# Substitutions in a minibinder against a Rhodococcus LuxR family regulator

The target was a LuxR family transcriptional regulator from Rhodococcus, possibly a single domain of that protein.

Target sequence: MTTASLDHLRPPQIHAVPGQAHPMARGLRRPHLSPREIEVLLHWLRCDSKNEVAAGLFLSIGTVNTHLARIRTKYRDVGRSAPTKAALVARAVQDGLIELHEL

Starting binder sequence: MSEERDRARREDVRAIRELLELIRRRLGGRQVRRLVRYLLRILRNDDDDDAASRARIAEIERLIEEFLREFDREREQ

Folding the sequences together gives this model.
């Protein structure tokens, strides 16, 4: 483990991400999200505005929007559409990307 | 041609319902209320520009509000 900002670059170290089935996600198809898409997603779930995400990740608003659109497309492509932010919260919890206490 | 939209909407509602059941099962009353307020806040800030999106948000909002009413009622009994 390095002194690099692991909590800024990766989702929390939750047991379900690397091939381990989260109880809620059992039998669900998982989208292939890139590390950057996961980073944008988790920041989005904790922020009230895309401006906050952009500022925290040093991205443009346009880049944030592009990542969020890709995330939604990837969920739709596996039959787990998430058109609302609340649905994205549900998907992230289902997939073990974030735990309830971290929201 | 709205079968895809209807399926996506039902999947959204189902996912939210399952999330709420997990919240009720795993968390105490204080944390349940905090997460419900969080979910309602992000729904109310999710400002979409078409009627189908607004209807979906309203449906999910009602689901969350009903869950909280049921949760509070169960704890009073």
């Amino acid at each position: 483990m390095t002194t690099a900002s692991l909590d800024h670059l990766r989702p929390p170290q939750i047991h379900a991400v690397p091939g381990q089935a989260h109880p809620m996600a059992r039998g669900l198809r998982r989208p292939h999200l890139s590390p950057r898409e996961i980073e944008v997603l988790l920041h989005w779930l904790r922020c009230d505005s895309k401006n906050e995400v952009a500022a925290g990740l040093f991205l443009s608003i346009g880049t944030v929007n592009t990542h969020l659109a890709r995330i939604r497309t990837k969920y739709r492509d596996v039959g787990r559409s998430a058109p609302t932010k609340a649905a994205l919260v549900a998907r992230a919890v289902q997939d073990g990307l974030i735990e309830l206490h971290e929201l | 041609m709205s079968e895809e939209r209807d399926r996506a909407r039902r999947e959204d509602v189902r996912a939210i319902r399952e999330l709420l059941e997990l919240i009720r099962r795993r968390l105490g009353g204080r944390q349940v209320r905090r997460l419900v307020r969080y979910l309602l806040r992000i729904l109310r800030n999710d400002d979409d520009d078409d009627a189908a999106s607004r209807a979906r948000i309203a449906e999910i909002e009602r689901l969350i509000e009903e869950f909280l009413r049921e949760f509070d009622r169960e704890r009073e009994q």

All structures and changes in binding described here were predicted by a model, and none was measured.

Design 1. Per the model, A8S+E11Q+L43W probably impaired recognition of the target severely, and the starting design was kept. No reliable complex was obtained. Binder Ala8 had made no lasting contact and Glu11 had only grazed target Gly79 and Arg91, whereas Leu43, in the second helix, had rested on target Ala86. A tryptophan ring may have been too large for that site, although the three substitutions were not separated.

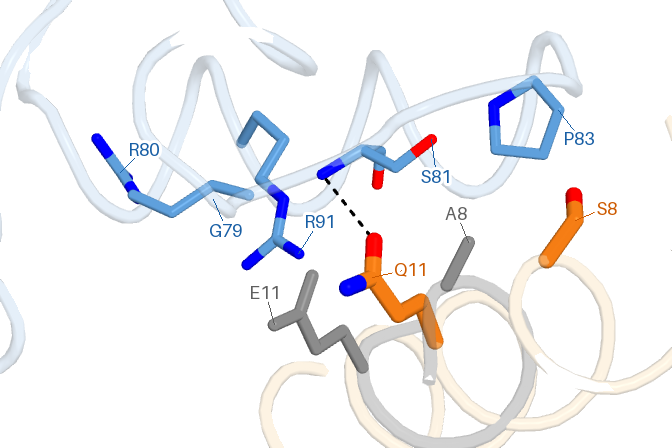
E11Q and A8S near target Gly79, Ser81, Pro83 and Arg91, with old side chains in gray, new ones in orange and target residues in blue. Each close-up shows one of several predicted models, with close polar atoms joined by dashes; the text follows the consensus of the predictions, so the two can differ.

Design 2. E18K+R41I+L43F was expected to weaken the complex greatly and was discarded. The model could not place this binder with confidence. Binder Arg41 had formed a salt bridge with target Asp48, which isoleucine cannot make, and phenylalanine again put a ring where Leu43 had met target Ala86. Either change could have been responsible, while binder Glu18 had only brushed target Met24 and Gln94.

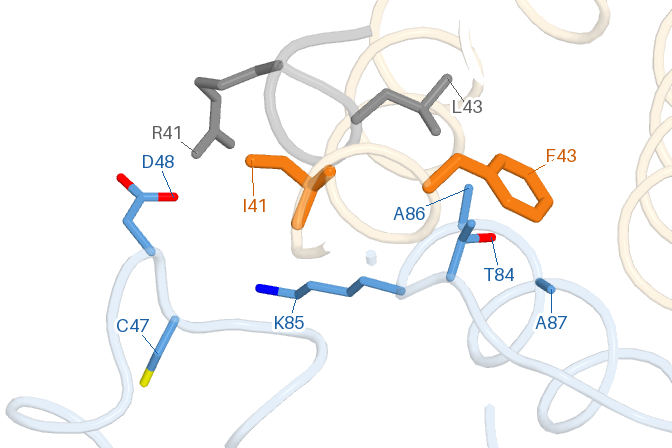
R41I and L43F, overlaid on the earlier pose, near target Asp48, Lys85 and Ala86.

Design 3. As modelled, D12F+I16K+R41Y was a heavy loss for binding, and the starting design stood. The binding mode became uncertain. In the binder's first helix, Asp12 had lain against target Pro83 and Ile16 against target Ala86. Lysine would bring a charge to the latter, nonpolar contact, and tyrosine removed the positive charge that had paired binder Arg41 with target Asp48.

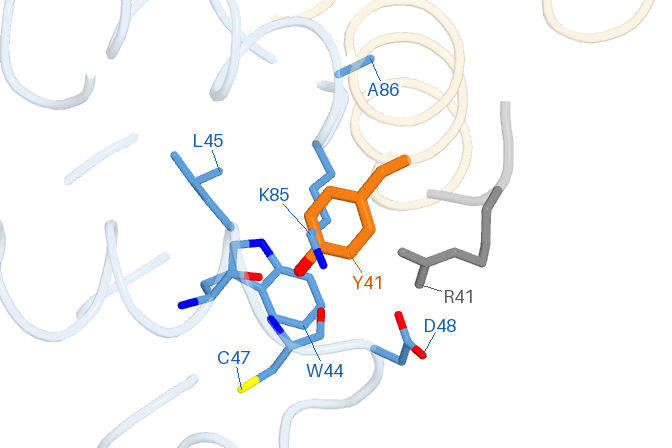
R41Y, overlaid on the earlier pose, near target Leu45, Asp48 and Lys85.

Design 4. The predicted effect of I23Y+R34W+I60Y was that binding became much weaker, so the set was dropped. No dependable pose emerged. Binder Ile23 had packed against target Leu100, Arg34 had hydrogen-bonded to the backbone of target Leu103, and Ile60 in the third helix had lain off the interface. Three large rings may have crowded the interface or disturbed the binder's own fold.

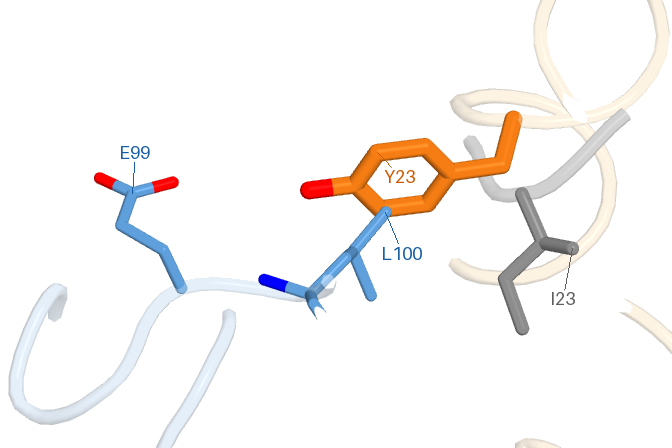
I23Y, overlaid on the earlier pose, beside target Glu99 and Leu100.

Design 5. E11Y+L19I, when placed in the best design so far, shifted predicted binding unfavorably and was not retained. Binder Tyr11 remained peripheral, like the glutamate before it. Ile19 kept the leucine's contacts with target Ala90 and Val93 and added target Leu100, but binder Leu43 lost its contact with target Ala86. Branching closer to the backbone at position 19 may have altered how the helices sat on the target.

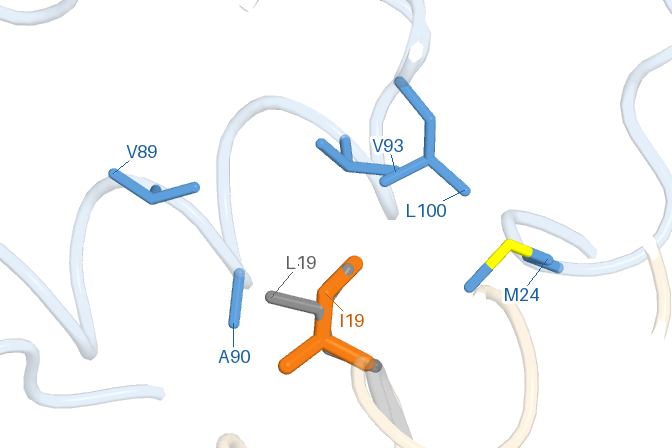
L19I among target Ala90, Val93 and Leu100.

Design 6. According to the prediction, I42W+L43K made the binder far worse at holding the target, and both substitutions were discarded. The complex could not be modelled reliably. Binder Ile42 had covered target Lys85 and Ala86, with Leu43 also on Ala86. This close approach probably left little room for tryptophan, and a lysine near target Lys85 could have been repelled.

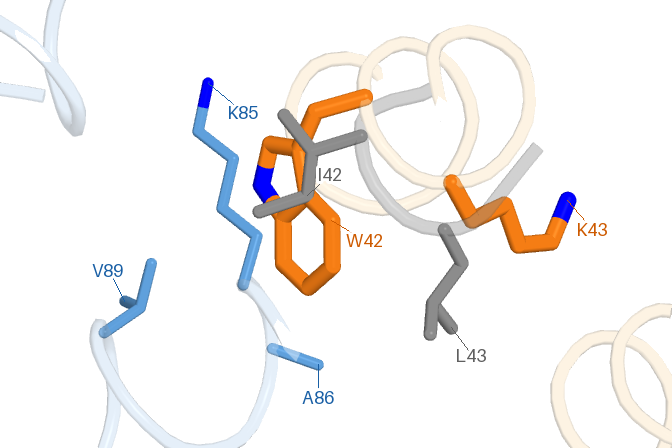
I42W and L43K near target Lys85, Ala86 and Val89.

Design 7. Per the model, I16Y+L22Y+I60M probably impaired recognition of the target, leaving the starting design in place. Binder Tyr16 still met target Ala86, and Tyr22 extended the leucine's contact with target Leu100 to Met24 and Val93. Binder position 60 stayed away from the target. These contacts did not explain the decline, since the aromatic side chains preserved or widened them.

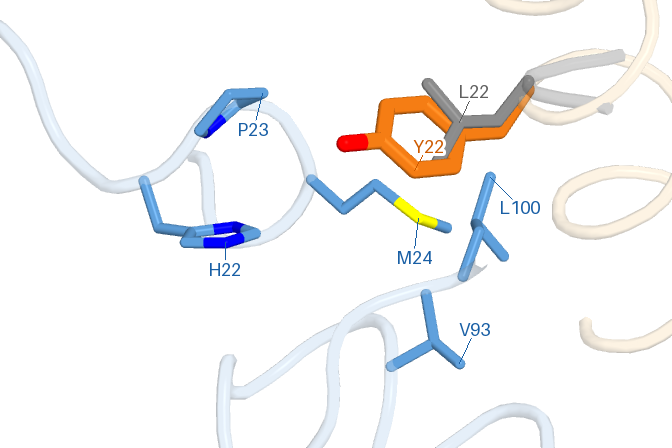
L22Y near target Met24, Val93 and Leu100.

Design 8. E11V+D12E+R56K was expected to leave the complex about as strong as before and was not adopted. Binder Val11 settled against target Ser81 and Pro83, and Glu12 moved from target Pro83 to Thr84 and Ala86, hydrogen-bonding to Thr84. Lys56 gave up a marginal contact. Binder Ala8 and Ala15 also gained packing, and Glu18 formed a salt bridge with target Arg91. However, binder Leu22 and Ile23 left target Leu100, and Arg34 lost its bond to target Leu103. Gains at one end of the interface appeared to offset losses at the other.

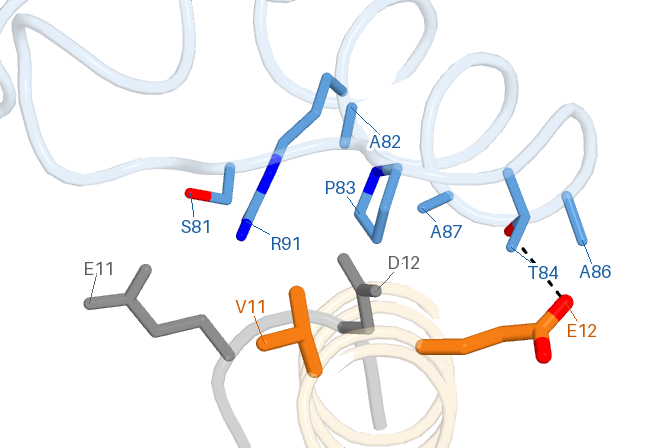
D12E and E11V near target Ser81, Pro83, Thr84 and Ala86.

Design 9. As modelled, A15L+L35V+I42V was a gain for binding, and it became the best design so far. Binder Ala15, in the first helix, had scarcely reached the target, whereas Leu15 packed against target Ala87, Ala90 and Arg91. In the second helix, Val35 kept target Leu103 but released Leu100, and Val42 retained target Lys85 and Ala86. Binder Arg34 added a hydrogen bond to the backbone of target His101, and Asp47 met target Lys50. Leucine filling the space above two alanines was a plausible cause, although the valines may have contributed.

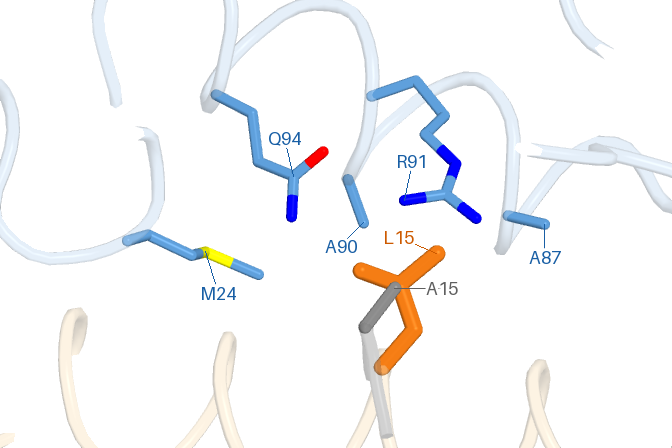
A15L near target Ala87, Ala90 and Arg91.

Design 10. The predicted effect of R5E+A8L+V32T was that binding became neither stronger nor weaker, and design 9 was kept. None of these binder positions had been in steady contact with the target, and afterwards only Leu8 grazed target Ser81. Their place outside the interface probably explained why even a charge reversal was tolerated.

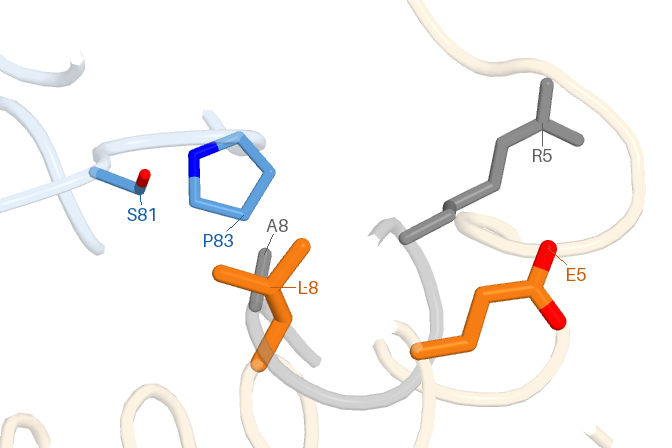
A8L and R5E, with target Ser81 and Pro83.

Design 11. A8D+I16A+L27K, when placed in the best design so far, shifted predicted binding sharply downward and was rejected. Binder position 8 still made no contact. Ala16 no longer reached target Ala86, and Lys27, in the loop after the first helix, lost the leucine's packing against target Leu100 and His101. Contacts of binder Val35 with target Leu103 and binder Asp47 with target Lys50 also disappeared. Removing nonpolar packing at two separate sites was the likely cost.

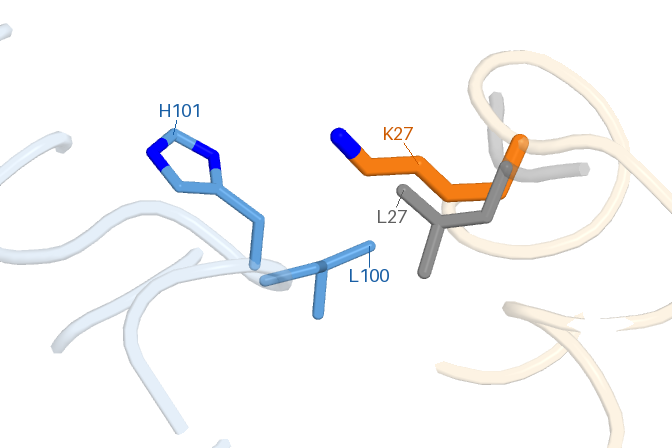
L27K near target Leu100 and His101.

Design 12. According to the prediction, E18I+L27H+D46L made the binder much worse at holding the target, so design 9 stood. No well-defined complex was found. Binder Glu18 had lain against target Met24, Leu27 against target Leu100 and His101, and Asp46 had skimmed target Thr84 and Lys85. A second polar replacement of Leu27 was consistent with a preference for nonpolar packing there, but the two lost acidic groups could also have mattered.

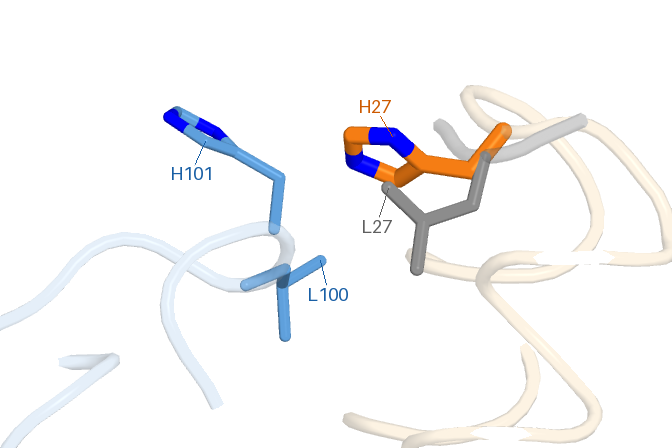
L27H, overlaid on the earlier pose, beside target Leu100 and His101.

Design 13. Per the model, A8G+D47A probably left recognition of the target intact, and it was not carried forward. Binder position 8 stayed clear of the target, while Ala47 lost the aspartate's contact with target Lys50. That loop contact therefore seemed dispensable.

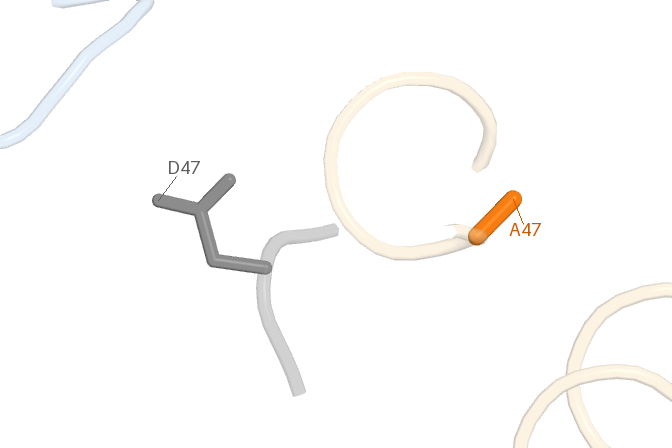
D47A, with the old binder overlaid on the new pose and no target residue close enough to be drawn.

Design 14. D46E+E74R was expected to leave the strength of the complex essentially unchanged, and design 9 was again kept. In the loop after the binder's second helix, Asp46 had made only glancing contact. The longer Glu46 packed against target Thr84 and Lys85 and hydrogen-bonded to the Lys85 backbone. Binder position 74 remained off the interface. The closer fit brought no evident benefit in this pairing.

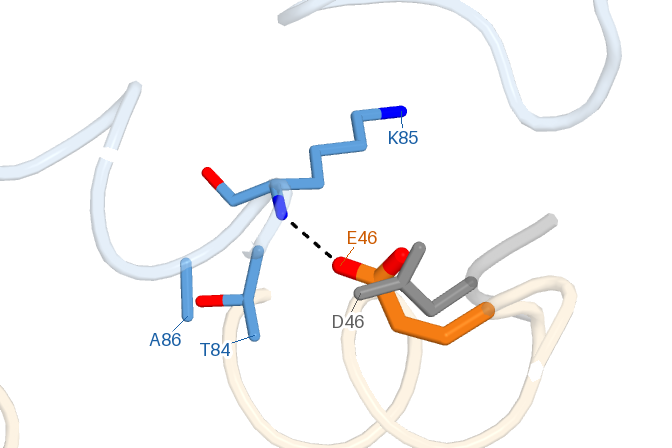
D46E near target Thr84, Lys85 and Ala86.

Design 15. As modelled, I16D+R34Y was a large loss for binding and was discarded. The binder had no trustworthy placement. Aspartate put a charge where binder Ile16 had covered target Ala86, and tyrosine replaced Arg34, which had bonded to the backbone of target His101 and Leu103. Backbone carbonyls suit arginine's several hydrogen-bond donors, so either substitution could have removed an anchor.

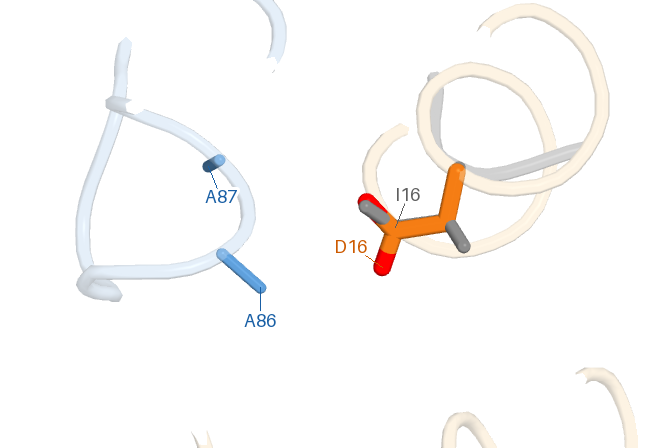
I16D, overlaid on the earlier pose, beside target Ala86 and Ala87.

Design 16. The predicted effect of D12Q+D46E was that binding became stronger, and this replaced design 9 as the best design so far. Binder Gln12 packed against target Pro83, which the aspartate had only brushed in design 9. Glu46 repeated its contacts with target Thr84 and Lys85, and binder Asp47 left target Lys50. Because D46E had brought no gain alongside E74R, the longer, uncharged Gln12 may have made the difference, alone or together with Glu46.

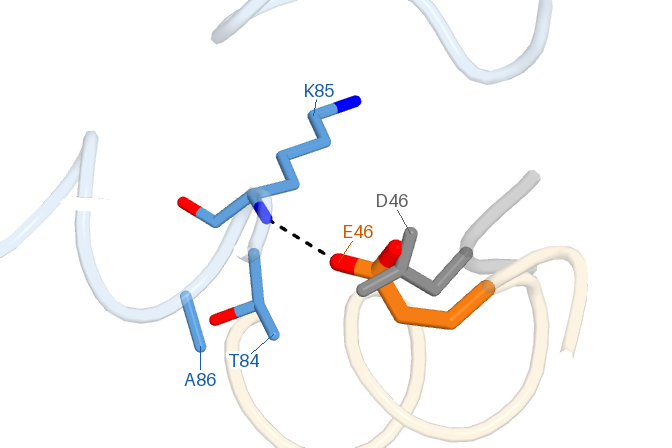
D46E beside target Thr84, Lys85 and Ala86.

Design 17. E4A+L43V+S53M, when placed in the best design so far, shifted predicted binding favorably, and all three substitutions were carried forward. Binder position 4 made no contact before or after. Val43 touched target Ala86 more lightly than leucine had, and Met53, in the third helix, just reached target Pro83 and Thr84. These small changes did not clearly account for the gain. A compact residue at position 43 may have eased the fit, in keeping with the poor results of designs carrying tryptophan, phenylalanine or lysine there.

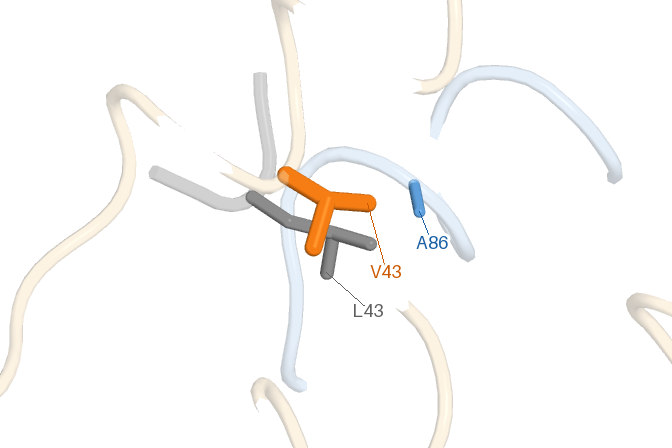
L43V beside target Ala86.

Design 18. According to the prediction, V42Q+N45E made the binder worse at holding the target, and it was not retained. Binder Gln42 kept the valine's packing against target Lys85 and added hydrogen bonds to target Asp48 and Lys85. However, Glu45 placed a negative charge close to target Asp48, which Asn45 had only grazed. Repulsion, or the cost of burying a polar glutamine, may have outweighed the new bonds.

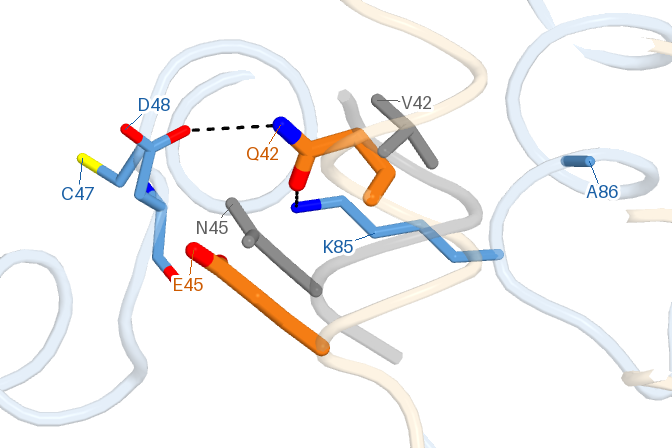
V42Q and N45E near target Asp48 and Lys85.

The best design overall was design 17, which carried E4A+D12Q+A15L+L35V+I42V+L43V+D46E+S53M. Its interface was modelled with confidence, and its predicted binding was far better than that of the starting design.

Final binder sequence: MSEARDRARREQVRLIRELLELIRRRLGGRQVRRVVRYLLRVVRNEDDDDAAMRARIAEIERLIEEFLREFDREREQ

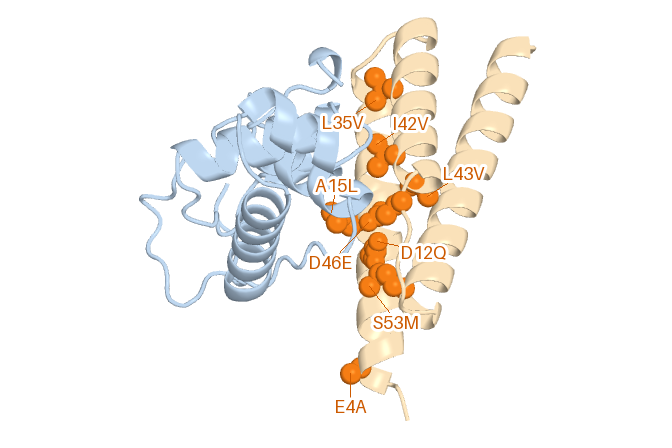
The whole final complex, with the target in pale blue, the binder in pale orange and side chains that differ from the start as orange spheres.

For this target, the predictions favored aliphatic side chains along a mostly nonpolar surface. Binder Leu15, Ile16 and Leu19 covered target Ala86, Ala87, Ala90 and Val93, while binder Leu22, Ile23, Leu27 and Arg26 gathered around target Leu100. From the second helix, Val35, Tyr38 and Leu39 covered target Val89 and Leu103, and compact valines were favored at binder positions 42 and 43, near target Lys85 and Ala86.

The favored polar contacts were binder Arg41 with target Asp48, and hydrogen bonds from binder Arg34, Tyr38 and Glu46 to the target backbone at His101 and Leu103, Leu45, and Lys85, respectively. Binder Gln12 rested on target Pro83.

The predictions disfavored designs with new aromatic rings at binder positions 16, 22, 23, 42 or 43, polar residues at 16 or 27, replacements of Arg34 or Arg41, or an acid beside target Asp48. Because substitutions were always made in groups, these preferences remained inferences, and additional contacts alone did not ensure better predicted binding.